Target, a DUF6950 domain-containing protein from Haematobacter: MNRQMMLFDYIAAVWSRPMDDGHDCARFADDWYRAVHGESLMPFNYRSQGRALARLRKMGFADHVAYLATRLEECPVALGQVGDIAAVPGQQYPALGIVQGEGIYAPMPTGKIVVPLTAAERMFRL

Starting minibinder, 86 residues: GYREVSAAEKALLDLREIRRSLARRAREGAADDPEGFYRELEEFAEAVKRVFGRLPAFTEEDAEEIYRDFRRFAERLRREVERLRR

A model of the two together, with the target as the first chain:
Amino acid sequence: MNRQMMLFDYIAAVWSRPMDDGHDCARFADDWYRAVHGESLMPFNYRSQGRALARLRKMGFADHVAYLATRLEECPVALGQVGDIAAVPGQQYPALGIVQGEGIYAPMPTGKIVVPLTAAERMFRL
Amino acid sequence: GYREVSAAEKALLDLREIRRSLARRAREGAADDPEGFYRELEEFAEAVKRVFGRLPAFTEEDAEEIYRDFRRFAERLRREVERLRR
């Protein structure tokens, strides 16, 4: 299936879901990865994003982005393609978003936003 | 900056990007595998119908018009690919 079409369906299905303990930026990215590849990048059971972060830190990772860097191929930000996972600036640590066209779609606690590709700090090939 | 984007606005932005991508492919390579491209056009049309049919911001009539407009666009691309095959 075409990745652009898969992303179109995925975003439409999830973009209106409110941010909560079951739907954060890490889950947003992981659910997308699972939709494409059939398996989870972050197969951790956690009740909240704070507990997920605490678990990652006990495993030796500073945040979700450090963990993803061990699981996915990193690429230059300027070469991000449809569906790639981007790390963008966040409040306490980088947030995760998904590339669509020239924008990155990121669910934030303050709202679901679209930021330019140039806002990405790191880029991971899906 | 960064502004909030509704589900409806997001779907319309995505549709514009999809149309741009398909138009580029029609001009630049679809003639090498036209039947594959035509299958993708049909799949995108069904995705458009599905997506806009589930969003509460669009009435059934709105969703149908968006779908029909996409099908007219897809038919135009099909004719262009057929022209390039000759």

The site combines a helical stretch of the target, from Q4 to W15, with strands and loops around Y105 and K112 to P116. The binder's N-terminal loop runs along the strand region, its first helix passes target W15, Y105 and F8, and its second helix faces target M5, F8 and A12.

All structures and binding changes here are computed by a model, not measured. Each mutant is compared with the template, the best design so far, and mutations are always in the binder.

## Mutant 1: E17G

Q: E17, in the first helix, rests against target G101. What would you expect from E17G?

A: Expect roughly unchanged binding. Glycine gives up that contact and only grazes target Q4, which suggests the glutamate contributes little here. The template stays.

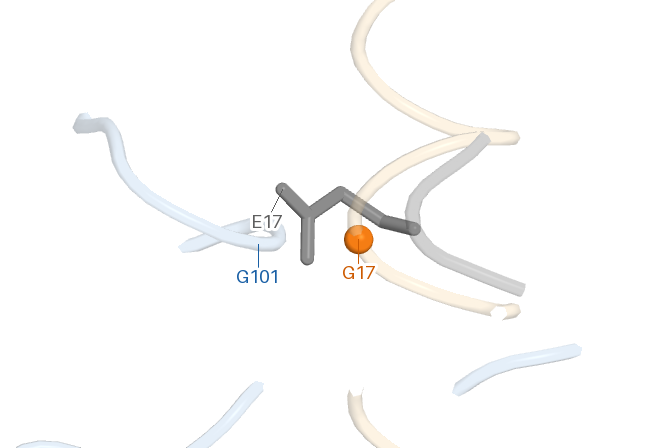
E17G near target G101, with the old side chain in gray, the new one in orange and target residues in blue. In every panel, a dashed line is a polar contact in that particular model; some don't hold up in repeat predictions, and the text doesn't count them.

## Mutant 2: F44Y+A63R

Q: F44, in the second helix, lies against target N2, Q4 and M5, while A63, in the third, makes no lasting contact. Is predicted binding impaired by F44Y+A63R?

A: Not at all; it's enhanced, and this becomes the template. Y44 still touches target M5 and adds hydrogen bonds to N2, Q4 and the M5 backbone. R63 stays clear of the target. A hydroxyl plausibly suits this partly polar patch, though neither mutation is tried alone.

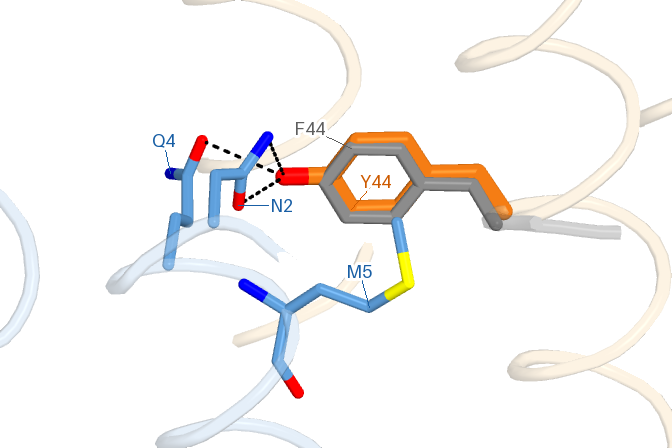
F44Y beside target N2, Q4 and M5.

## Mutant 3: V5R+E40R

Q: Loop residue V5 touches target V114, and its backbone hydrogen-bonds to W15 and K112. E40, in the second helix, brushes target N2 and M5. Is V5R+E40R predicted to bind less or more avidly than the template?

A: Less avidly, so both are dropped. R5 keeps valine's contacts and R40 still brushes target N2, so the contacts hardly explain the loss. Added positive charge may be involved, but neither mutation can be singled out.

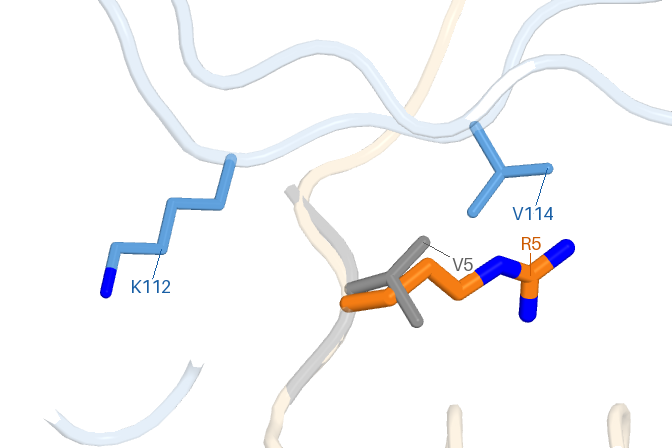
V5R with target K112 and V114.

## Mutant 4: Y2A

Q: Y2, in the N-terminal loop, nestles against target I113, V115 and P116. What is the expected affinity change for Y2A?

A: A large decrease, and the mutant is discarded. The model no longer places the binder reliably. A methyl group probably cannot cover the hydrophobic patch that the ring spans.

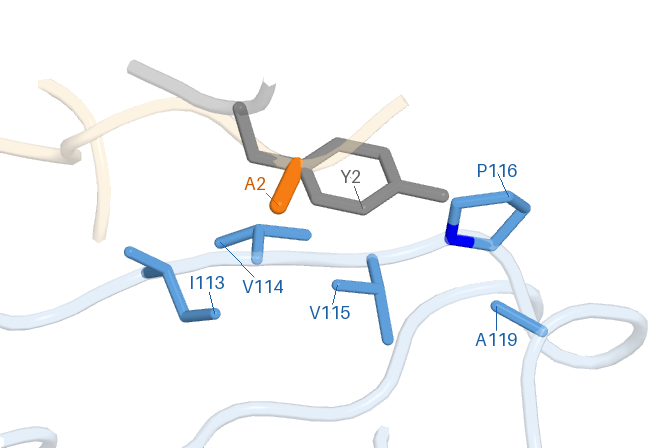
Y2A facing target I113, V115 and P116.

## Mutant 5: Y2R

Q: What would you expect if Y2R put arginine in place of that same ring on target I113, V115 and P116?

A: Expect weaker binding, again with an uncertain placement. Together with Y2A, this suggests that the patch needs a broad hydrophobic face, which a long, charged chain supplies poorly. Y2 stays.

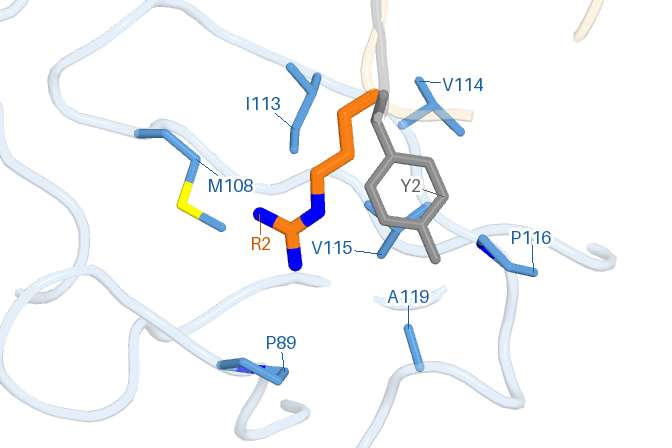
Y2R amid target I113, V115 and P116.

## Mutant 6: R20Y

Q: R20, in the first helix, forms a salt bridge with target E102. Does R20Y impair modelled binding?

A: No, it's preserved. Y20 finds no stable partner, and binder Y2 slips off target P116. The salt bridge seems dispensable, perhaps because water competes for both charges. The template keeps R20.

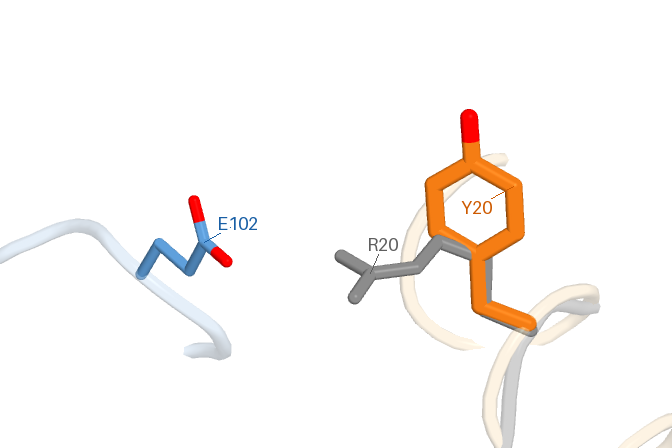
R20Y opposite target E102.

## Mutant 7: E17D

Q: E17D shortens the acid that touches target G101. Should it bind less or more avidly in the model?

A: About equally avidly, so E17 remains. D17 still reaches target G101. Binder R3 gains a backbone hydrogen bond with target V114, while binder E4, K10 and D14 lose contact with target G111, V114 and Y105, respectively. These shifts may be minor or may cancel.

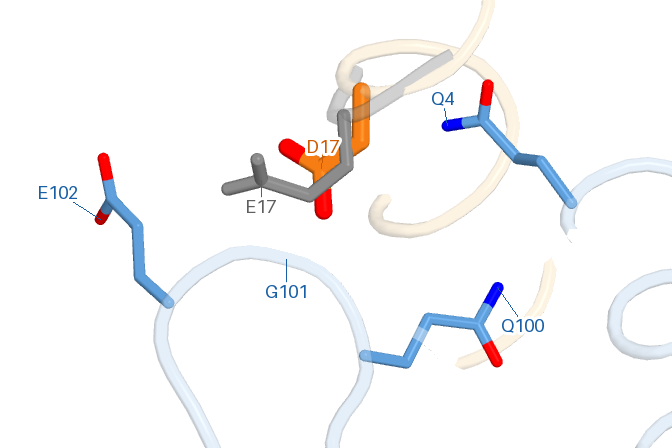
E17D near target Q100, G101 and E102.

## Mutant 8: R20L+Y44R

Q: R20 pairs with target E102, and Y44 hydrogen-bonds to target N2, Q4 and M5. How is affinity expected to change with R20L+Y44R?

A: It falls sharply, with no dependable bound arrangement, and both are rejected. Since R20Y loses the salt bridge harmlessly, removing the ring at 44 is the likelier cause, though this pair cannot prove it.

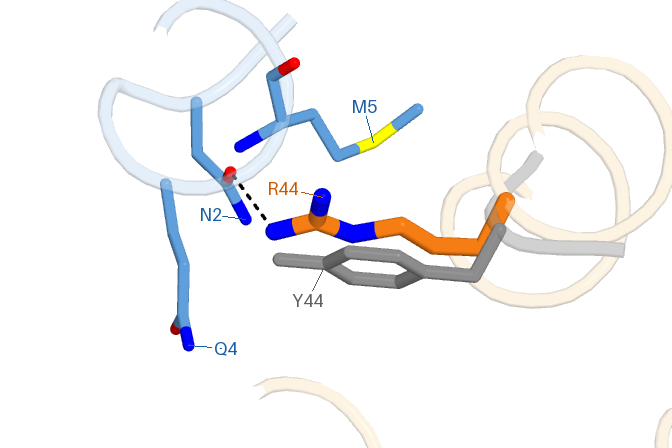
Y44R beside target N2, Q4 and M5.

## Mutant 9: E4Q+V5L

Q: In the loop, E4 touches target G111, and V5 meets target W15, K112 and V114. What would you expect from E4Q+V5L?

A: Expect much the same binding, leaving the template as it is. The new glutamine hydrogen-bonds to the backbone of target T110. L5 keeps the W15 and V114 contacts but loses the backbone bond to K112, so gain and loss may offset each other.

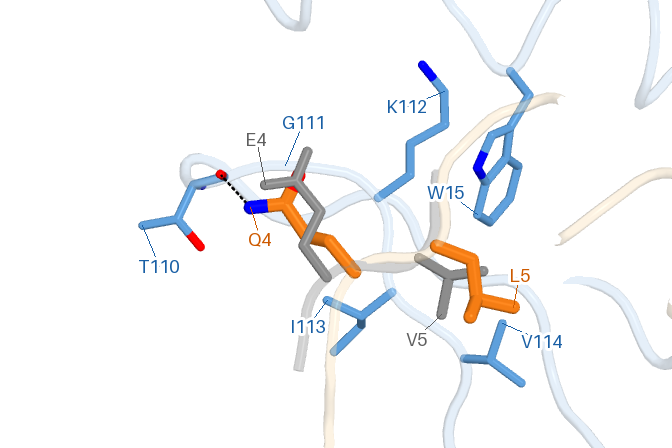
E4Q+V5L with target W15, T110, G111, K112 and V114.

## Mutant 10: E43L+V51T

Q: In the second helix, E43 leans on target M5, and V51 on target F8 and A12. Is predicted binding impaired by E43L+V51T?

A: Yes, severely, and neither is kept. The model cannot settle on a docked position. Threonine may put an unwelcome hydroxyl against a hydrophobic surface, but E43L could also be responsible.

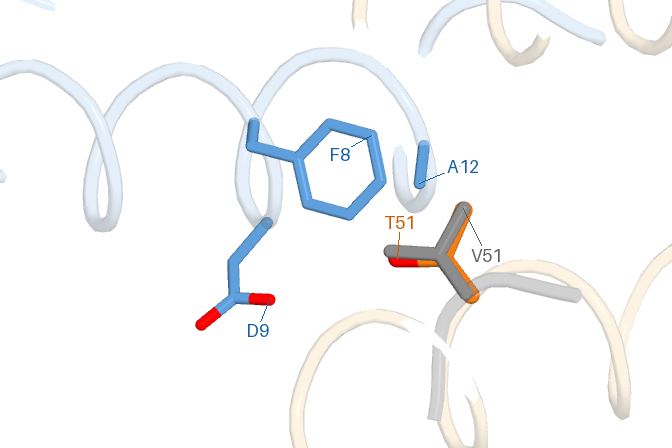
V51T facing target F8, D9 and A12.

## Mutant 11: E4P

Q: E4P puts proline where the loop's glutamate touches target G111. Is it predicted to bind less or more avidly?

A: More avidly, and it becomes the template. P4 makes the same contact, so new partners do not explain the gain. Proline restricts the backbone and may hold the loop in its bound shape.

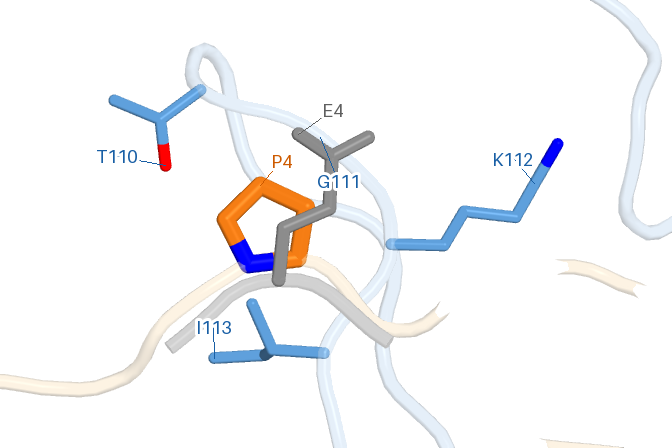
E4P alongside target T110 to I113.

## Mutant 12: D14M

Q: D14, in the first helix, touches target F8 and Y105 and hydrogen-bonds to the latter. What affinity change is expected for D14M?

A: A decrease, so D14 stays. M14 touches target L7, F8, I11, Q100 and Y105, and binder R54 reaches target A13, but the hydrogen bond is gone. This spot seems to prefer a short polar group to broader hydrophobic contact.

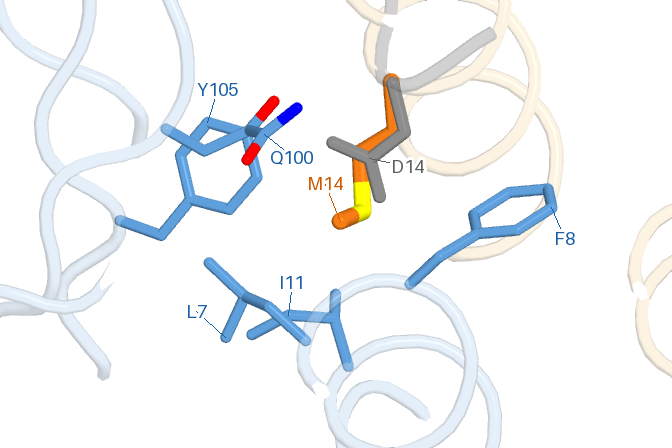
D14M among target L7, F8, I11, Q100 and Y105.

## Mutant 13: E17A

Q: E17 still rests on target G101. What would you expect from E17A in the current template?

A: Expect much weaker binding; the mutant is dropped. A17 only skims target Q4 and G101. The contacts do not explain so large a loss, since glycine also gives up G101 and is tolerated, albeit in an earlier template.

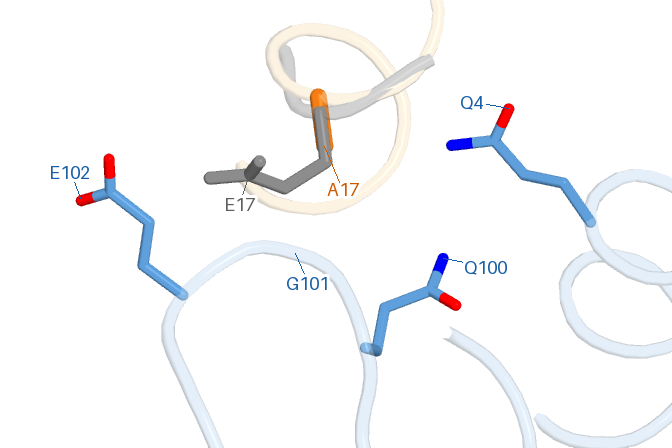
E17A near target Q4, Q100, G101 and E102.

## Mutant 14: K10A

Q: K10, in the first helix, lies against target I11, W15 and Y105. Does K10A impair computed binding?

A: Not at all; it's greatly enhanced, giving a new template. A10 touches target W15, and its backbone hydrogen-bonds to Y105. Binder V5, A7 and L13 gain contact with target I113, S16 and V114, respectively, although binder D14 loses a hydrogen bond to Y105. Removing a long, charged chain from hydrophobic surroundings probably lets the helix sit closer.

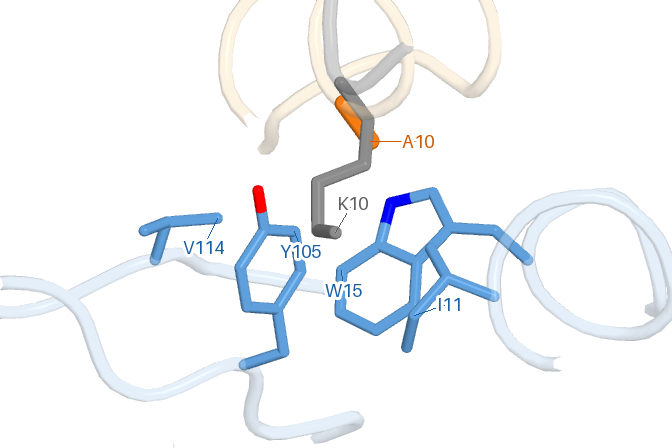
K10A with target I11, W15, Y105 and V114.

## Mutant 15: F52K

Q: F52, in the second helix, makes only glancing contact with target F8. Is F52K predicted to bind less or more avidly?

A: Far less avidly, with no trustworthy placement, so F52 stays. Such a faint contact cannot account for this. The ring may instead support the binder's own hydrophobic core, where lysine would be disruptive.

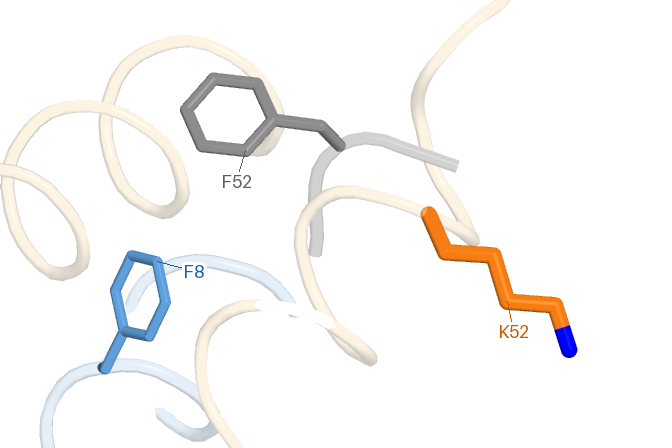
F52K near target F8, with the mutant laid onto the earlier design's pose.

## Mutant 16: E17Q

Q: E17 now touches target Q100 and G101, close to the like charge of target E102. What is the expected affinity change for E17Q?

A: None to speak of, and the template stands. Q17 keeps both contacts without the charge, suggesting that the repulsion costs little. Binder A10 and D14 gain interactions with target Y105, and F52 with F8, while binder P4 leaves target G111 and D14 leaves Q100.

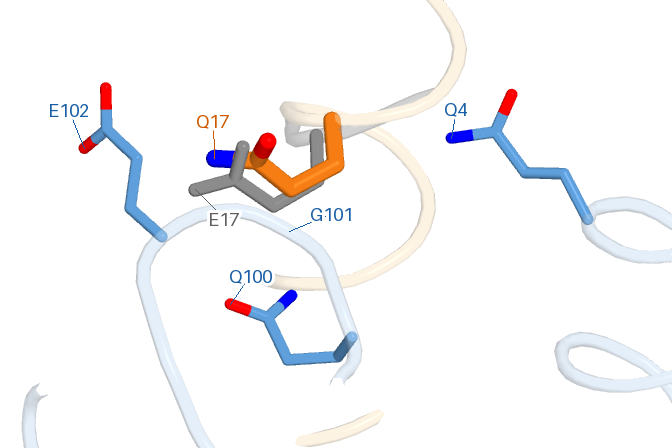
Target Q100, G101 and E102 around E17Q.

## What this target wants

The best design carries E4P+K10A+F44Y+A63R and is predicted to bind far better than the start, with a confidently modelled interface: GYRPVSAAEAALLDLREIRRSLARRAREGAADDPEGFYRELEEYAEAVKRVFGRLPAFTEEDREEIYRDFRRFAERLRREVERLRR

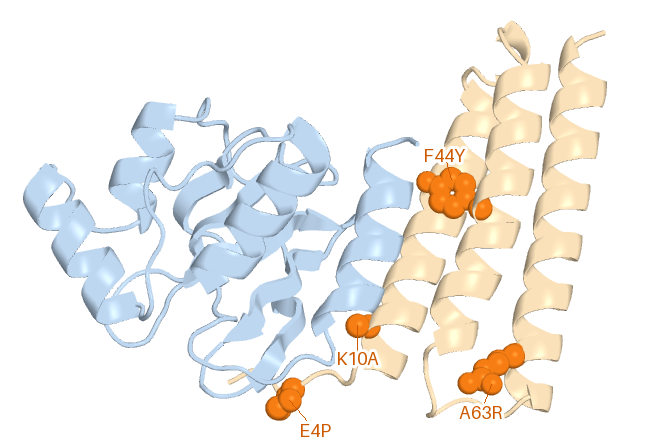
The whole final complex, with the target in pale blue, the binder in pale orange and side chains that differ from the start as orange spheres.

In the binder's loop, the predictions favor an aromatic ring at 2 over target I113, V115 and P116, proline at 4, and an aliphatic residue at 5 against V114. In the first helix, they favor small alanine at 10 beside target W15 and aspartate at 14 near Q100 and Y105. In the second, they favor tyrosine at 44 by target N2 and M5, valine at 51 on F8 and A12, and phenylalanine at 52, though the evidence for 44 and 51 comes from paired mutations.

Position 20 can spare its salt bridge, and 17 accepts several residues, with alanine an unexplained exception. The predictions argue against stripping the ring from 2, trading the binder's interface aromatics for positive charges, restoring lysine at 10, or exchanging the polar group at 14 for hydrophobic bulk.